Side-chain replacements in a minibinder against a phage virion morphogenesis protein

The target was a phage virion morphogenesis protein from Verrucomicrobiota.

Target sequence: MSLRISNQLSPALRQLASAFADKTPILEAMGLQLVSLTKRSFSDASLRPSPWKPHKYNYGGHNLLRKSGALWQSIRITEVNGTFVRVGSDRKYAALQQFGGIIRPVNAKFLRFRIAGRLVMAKQVEIPPRPFFPFTAGGQMTQTAQDKIEKVGLAKVNAMMKQAGF

Starting binder, 77 residues: MTKDEFIDAVLKLENTDEVKILYVEDGRVYFSFKLDDDVLEFDILYDDDGSIPLFPKDESVSKEEVLIVLFFIVSHL

Computed backbone of the complex, before any changes:
């Protein structure tokens, strides 16, 4: 799964950045903040768009969804240019954790499987969402993340203006 | 789908990077699944009752791991 920030500059930030032909440094700074907020959501529930259902075992901090911390470690800027920045994870289960899922058999009437020694038979299975990217199921970034990313974008524009003598 | 069609569909999962077929017997396919750096072992079988049984070899495989693998397998059948 990948989540993408592309041309999500606020009108005010876009106007300030219009003096620069190459907006890549601004978008990169915003992408790094999104990476930081996403990784911090594993330990800070206030950064999550919705609460996570508890696990049976407490994996601790960065390891919450996988013992190895592989999902947490995979979160990075995947693409950045003068037009957009994209942040995401290359773990094939990332979207399933973010949005949850429903497992329905295609060519059978039931699913039958064993979890912790117990046999389960069901027409479908729901996997609860444990969203770690600061986006709602409708694709809207949380207000907290928007505010924090905007602040970083503005700080970067100001630094670039100072370096250029504005 | 027939028993033979089921077996063929499961065997084609080896075209993915995640699945390695270990062996097949009597409507049952034993396979390994690579999840991050872990290798988890499962079997899956064709059953006349209209179910698709998926069983981890080791009960230490967590609920979350079983469901991730189940989602992957069902999505590719």
């Amino acid at each position: 799964m990948s989540l993408r920030i592309s041309n999500q500059l606020s009108p005010a930030l876009r106007q300030l950045a219009s003096a620069f032909a190459d907006k890549t440094p601004i978008l990169e700074a915003m992408g790094l903040q999104l990476v930081s907020l996403t990784k911090r959501s594993f330990s800070d529930a206030s950064l999550r768009p919705s609460p996570w259902k508890p696990h049976k075992y407490n994996y601790g901090g960065h390891n919450l969804l996988r013992k190895s911390g592989a999902l947490w470690q995979s979160i990075r800027i995947t693409e950045v240019n003068g037009t957009f920045v994209r942040v995401g994870s290359d773990r094939k289960y990332a979207a399933l954790q973010q949005f949850g899922g429903i497992i329905r058999p295609v060519n059978a009437k039931f699913l039958r499987f064993r979890i912790a020694g117990r046999l389960v038979m069901a027409k479908q299975v729901e996997i609860p969402p444990r969203p770690f990217f600061p986006f709602t199921a409708g694709g809207q970034m949380t207000q907290t993340a928007q505010d924090k990313i905007e602040k970083v974008g503005l700080a970067k524009v100001n630094a670039m203006m100072k370096q250029a003598g504005f | 789908m027939t028993k033979d069609e089921f077996i063929d569909a499961v065997l084609k999962l080896e075209n993915t990077d995640e699945v390695k077929i270990l062996y097949v017997e009597d409507g049952r396919v034993y396979f390994s699944f690579k999840l991050d750096d872990d290798v988890l072992e499962f079997d899956i079988l064709y059953d006349d009752d209209g179910s698709i049984p998926l069983f981890p070899k080791d009960e230490s495989v967590s609920k979350e791991e079983v469901l991730i693998v189940l989602f992957f397998i069902v999505s590719h059948l």

Every structure and every effect on binding described here came from a computer prediction, and none was measured.

Round 1 made the binder replacements I52L and L54H in the fourth strand. I52 lay against target A108, and the backbones of I52 and L54 hydrogen-bonded to those of target F110 and R112. Predicted binding suffered relative to the starting design, which remained the incumbent, or best so far. The variant could not be placed reliably on the target. Leucine and histidine favor strands less than the residues they replaced, which may have weakened the backbone pairing.

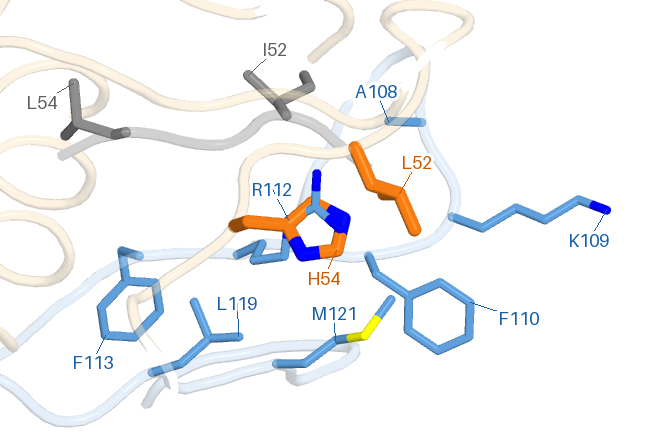
I52L and L54H overlaid on the earlier pose near target A108, F110 and R112, with old side chains gray, new ones orange and target residues blue. Each close-up shows one of several predicted models, with close polar atoms joined by dashes; the text goes by what most predictions agree on, which may be fewer bonds.

Round 2 tried L54F in the same strand and L70Y in the second helix, where L70 nestled against target I103 and F113. The pair was flagged as probably looser than the incumbent. No dependable binding mode emerged, perhaps because a tyrosine was too bulky for the space leucine had filled.

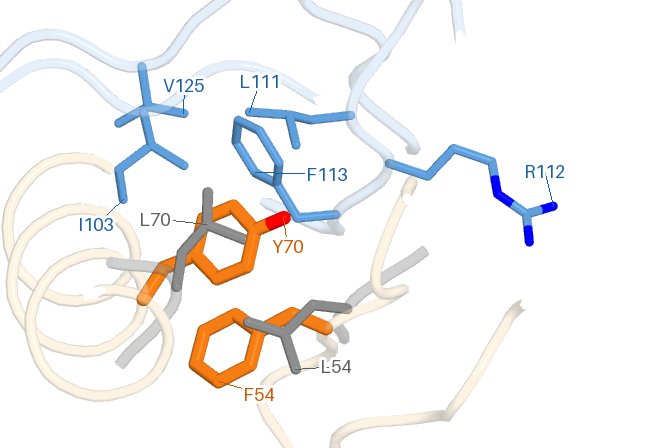
L70Y and L54F with target I103, R112 and F113.

Round 3 combined E18D with P56N. E18 reached from a loop to form a salt bridge with target K92, while P56, in the fourth strand, touched target R114. The variant was predicted to lose affinity. Its position on the target was uncertain. Aspartate keeps the charge but shortens the reach, and asparagine lacks proline's rigidity, so either could have mattered.

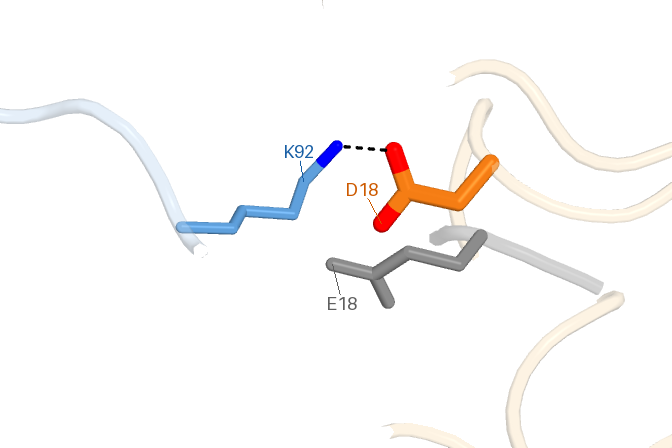
E18D beside target K92.

Round 4 introduced D49S and S51R. The loop residue D49 paired with the charge of target R112, and S51, in the fourth strand, rested on target F110. Modelled binding suffered, and the complex was poorly defined. Removing an acid and adding a base near an arginine plausibly traded attraction for repulsion.

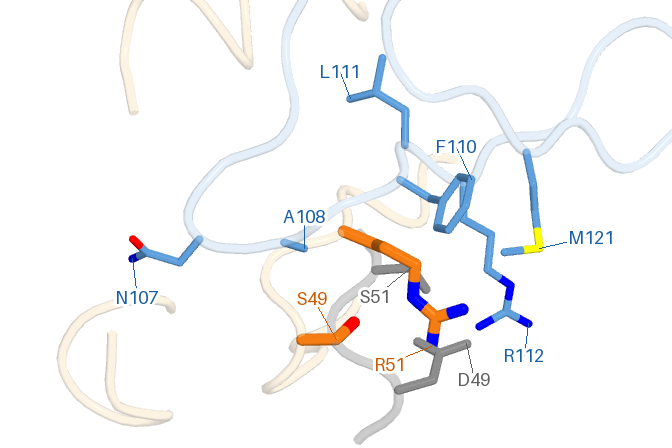
S51R and D49S near target F110 and R112.

In round 5, D49E lengthened the acid facing target R112, and L77Y changed the last residue, which only grazed target N107. This one was probably looser than the incumbent, according to the prediction. No firm arrangement was found, and the old contacts did not explain why.

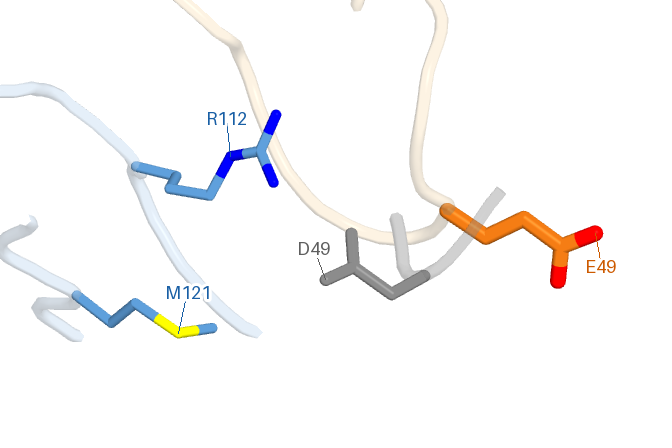
D49E with target R112 and M121.

Round 6 paired D36E with S51K, again changing the serine on target F110. D36 was a busy loop residue, forming salt bridges with target R66 and R91, touching A70 and Y93, and hydrogen-bonding to Y93. The variant was expected to lose affinity and had no trustworthy placement. An extra methylene may have pushed the carboxylate out of that network, while the lysine added positive charge near a basic target strand.

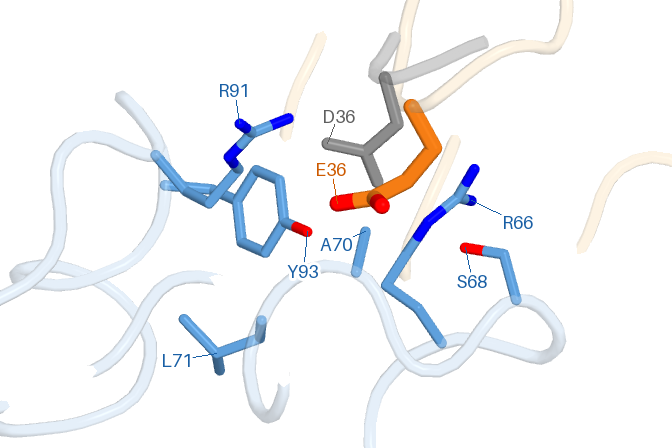
D36E overlaid on the earlier pose among target R66, A70, R91 and Y93.

Round 7 tested L35W and F55W. L35, in the second strand, leaned on target R66 and Y93, and F55, in the fourth, on target F113, R114 and L119. Computed binding suffered, with the docking left unresolved. Tryptophan may have been too large at one or both sites.

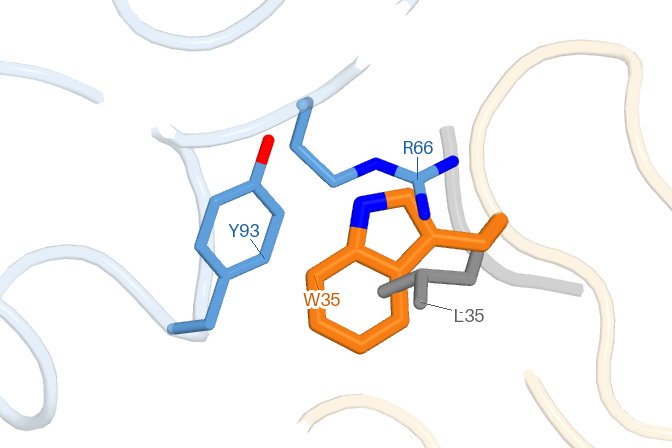
L35W overlaid on the earlier pose by target R66 and Y93.

Round 8 brought D36I, at the acid between target R66 and R91, and L70F, at the leucine against target I103 and F113. The prediction flagged it as probably looser than the incumbent. Where it would sit was unclear. Isoleucine cannot form salt bridges, and the ring at position 70 might have crowded its neighbors.

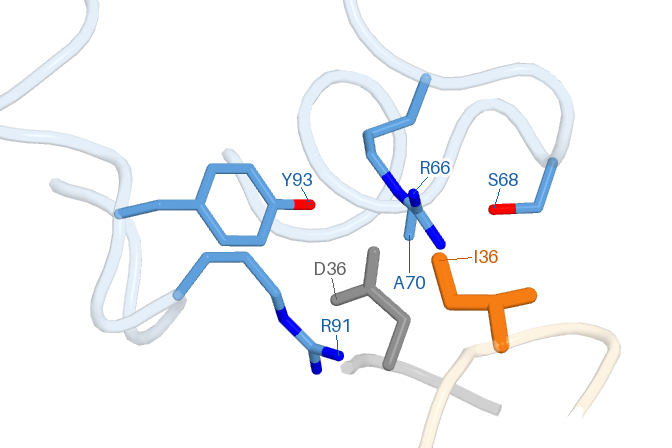
D36I overlaid on the earlier pose near target R66, R91 and Y93.

Round 9 put aromatics at two familiar sites, S51W against target F110 and L70Y against target I103 and F113. A loss of affinity was predicted, again without a settled complex. Every ring tried at position 70 had come in a poorer variant, which suggested a size limit, although each had a companion replacement.

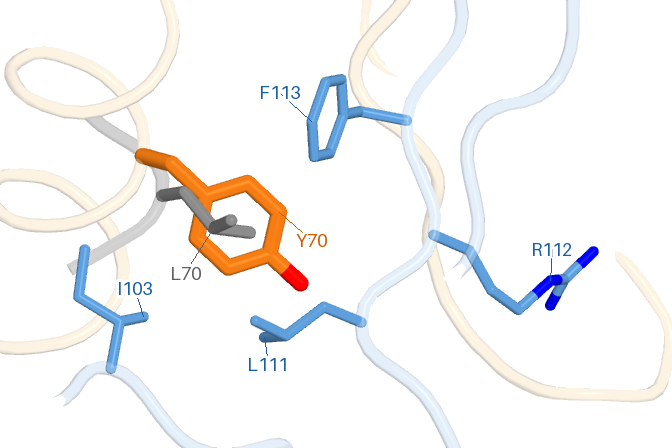
L70Y with target I103, L111 and F113.

Round 10 made I52Q and E64D. I52 was the strand residue on target A108 and F110, while E64, in the second helix, touched and hydrogen-bonded to target H55. Predicted binding suffered, and no contacts could be assigned with confidence. Glutamine may have been too polar for the isoleucine's place, but the shorter acid could not be ruled out.

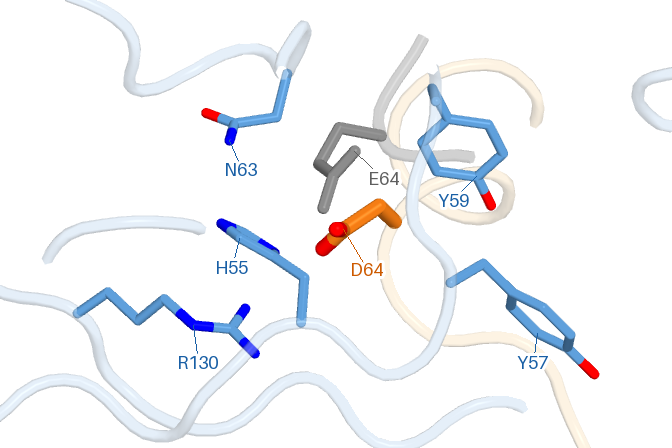
E64D near target H55, Y57 and N63.

Round 11 tried I52V, at that same strand position, with V74I, where the second helix met target I103. The result was predicted to be probably indistinguishable from the incumbent, which stayed. I74 still touched target I103, whereas V52 only brushed target R112 and no longer showed the old contacts. Valine, like isoleucine, branches at the beta carbon and suits strands, which might explain why it was tolerated when the leucine and glutamine variants were not.

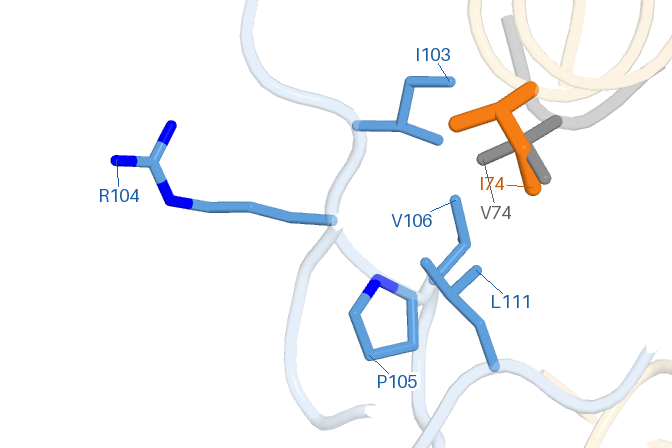
V74I with target I103 and P105.

Round 12 combined D36S, at the acid bridging target R66 and R91, with E59L, at a loop residue that had no lasting target contact. The variant was expected to lose affinity, and its orientation was indeterminate. With glutamate, isoleucine and serine all appearing in poorer variants, position 36 seemed to need both aspartate's charge and its length.

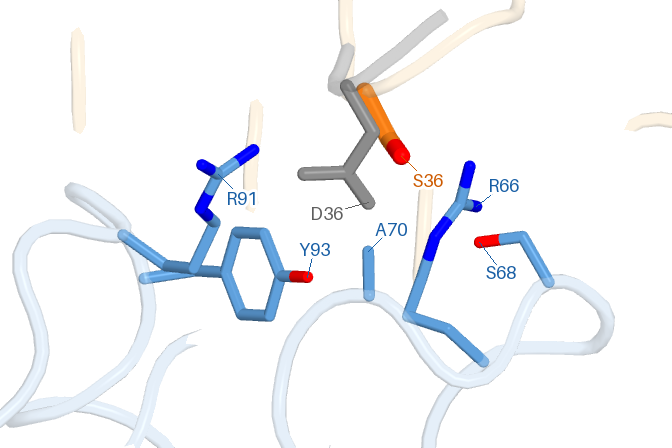
D36S overlaid on the earlier pose by target R66, R91 and Y93.

Round 13 made G50Y and F55D in the fourth strand. G50 shared a backbone hydrogen bond with target K109, and F55 covered target F113, R114 and L119. Modelled binding suffered, leaving no credible docking. Tyrosine may not have fitted where glycine had, and aspartate put a charge against a largely greasy patch.

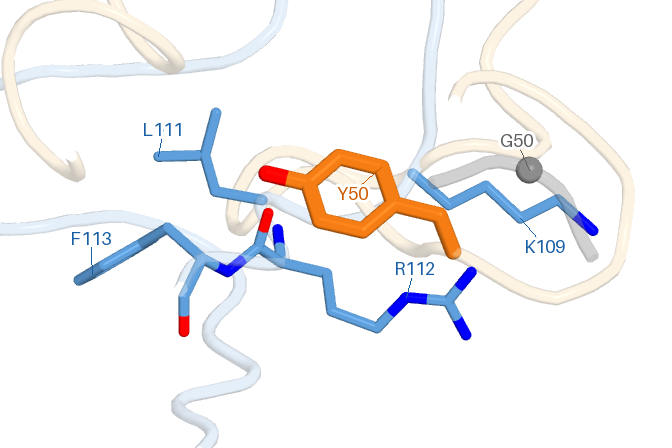
G50Y overlaid on the earlier pose near target K109, L111 and R112.

Round 14 tested E18H and E59K, changing the salt-bridge partner of target K92 and the loop acid without a steady partner. The pair was predicted to be probably looser than the incumbent. Its placement was doubtful. Both replacements removed negative charge, which likely suited this lysine- and arginine-rich surface poorly.

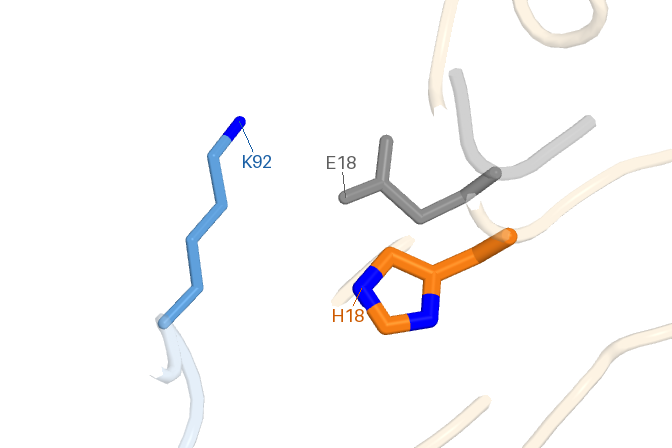
E18H beside target K92.

Round 15 paired D49E, at the salt bridge to target R112, with K63E in the second helix, where K63 touched only target I115. The variant was predicted to gain a great deal of affinity and became the incumbent, carrying both replacements forward. E63 kept I115, added contacts with target H55, K56 and Y57, and hydrogen-bonded to the backbone of target K56, Y57 and N58. E49 had no steady contact. Elsewhere, binder F55 reached target R112 and binder E59 formed a salt bridge with target R114, while binder D38 lost its bridge to target R66.

A carboxylate can accept hydrogen bonds from a loop's backbone NH groups, which lysine cannot do. That made K63E the likelier contributor, especially as D49E had also appeared in round 5, though neither was tested alone.

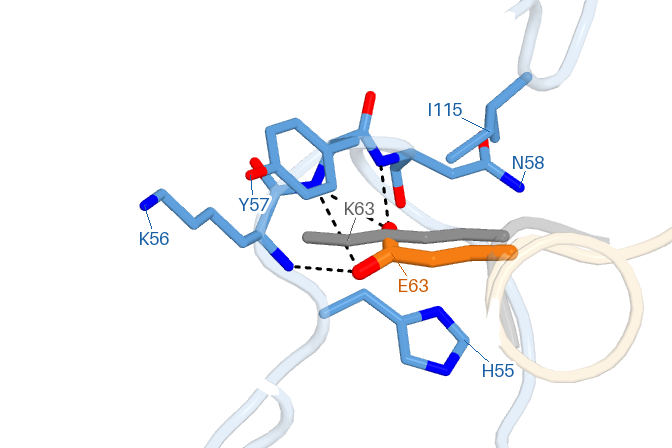
K63E with target H55, K56, Y57, N58 and I115.

Round 16 added E64D and E65K in the second helix. In the new incumbent, E64 touched target H55 and L64 and hydrogen-bonded to the backbone of L64, while E65 no longer had a steady contact. Predicted binding improved, and both replacements entered the incumbent. D64 kept those interactions and also touched target N63, while binder K65 and I68 both came to rest on target L64. The helix may have seated more snugly against this loop, with lysine's long aliphatic stem covering the leucine. E64D had been in a poorer variant in round 10, so its effect apparently depended on the accompanying changes.

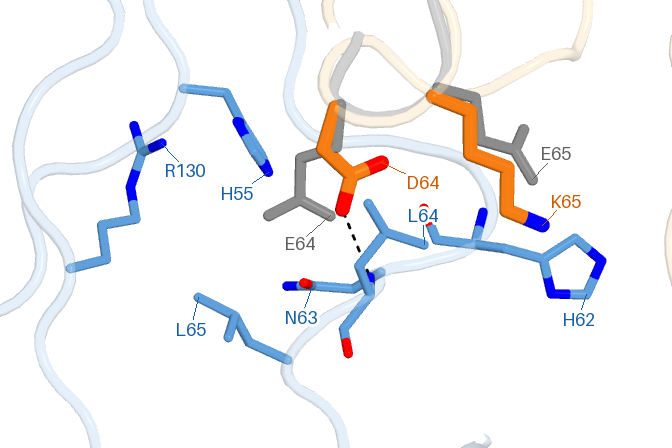
E64D and E65K with target H55, N63 and L64.

Round 17 made P53D and F71H. P53, in the fourth strand, lay against target R112, and F71, in the second helix, against target L96 and I103. The prediction flagged the pair as probably far tighter than the incumbent, and both were kept. D53 stayed against target R112 and added a salt bridge to it, while H71 retained phenylalanine's two partners. Binder D17 gained a salt bridge with target K92, and binder Y46 touched target A108 and hydrogen-bonded to the backbone of target N107. Binder G50 lost a backbone hydrogen bond it had by then made with target F110. The extra acid at R112 offered a plausible explanation, but the two replacements were not separated.

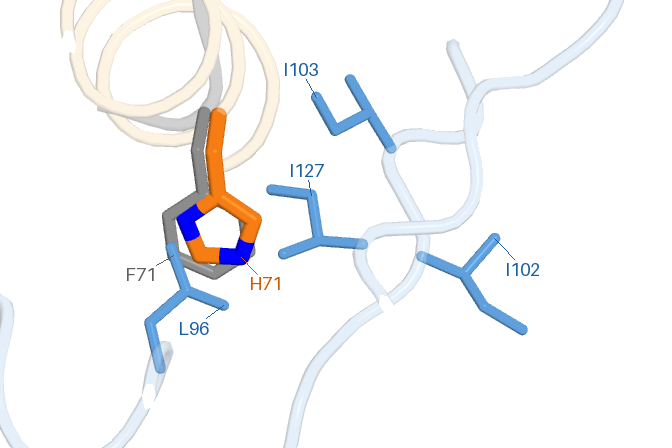
F71H with target L96, I103 and I127.

That variant was the best overall, carrying D49E, P53D, K63E, E64D, E65K and F71H. It was predicted to bind far better than the start, with a confidently modelled interface in which E49 formed a salt bridge with target R112.

Final binder: MTKDEFIDAVLKLENTDEVKILYVEDGRVYFSFKLDDDVLEFDILYDDEGSIDLFPKDESVSEDKVLIVLHFIVSHL

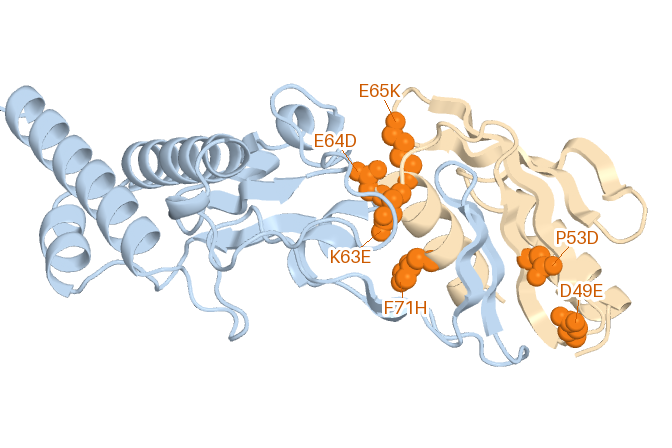
The final complex, with the target pale blue, the binder pale orange and side chains that differ from the start as orange spheres.

The predictions favored a binder that paired its strand at positions 50 to 54 with the backbone of target K109, F110 and R112, using a beta-branched residue at 52 and keeping F55 over target F113 and L119. They favored acids facing the target's bases: binder 47, 49 and 53 at R112, 59 at R114, 17 and 18 at K92, and aspartate 36 at R91 and Y93. In the second helix, they favored E63 and D64 against the backbone of the target loop from K56 to L64, with K65 covering target L64. Aliphatic residues at 66, 67, 68, 70 and 74 supplied the nonpolar face against target L96, I103, F113 and I115, with room for histidine at 71.

Since all replacements came in pairs, the cautions were tentative. The predictions disfavored variants with rings at 54 or 70, tryptophan at 35 or 55, aspartate at 55, bulky or basic residues at 51, tyrosine at 50, or any of the tested departures from E18, D36 and E59.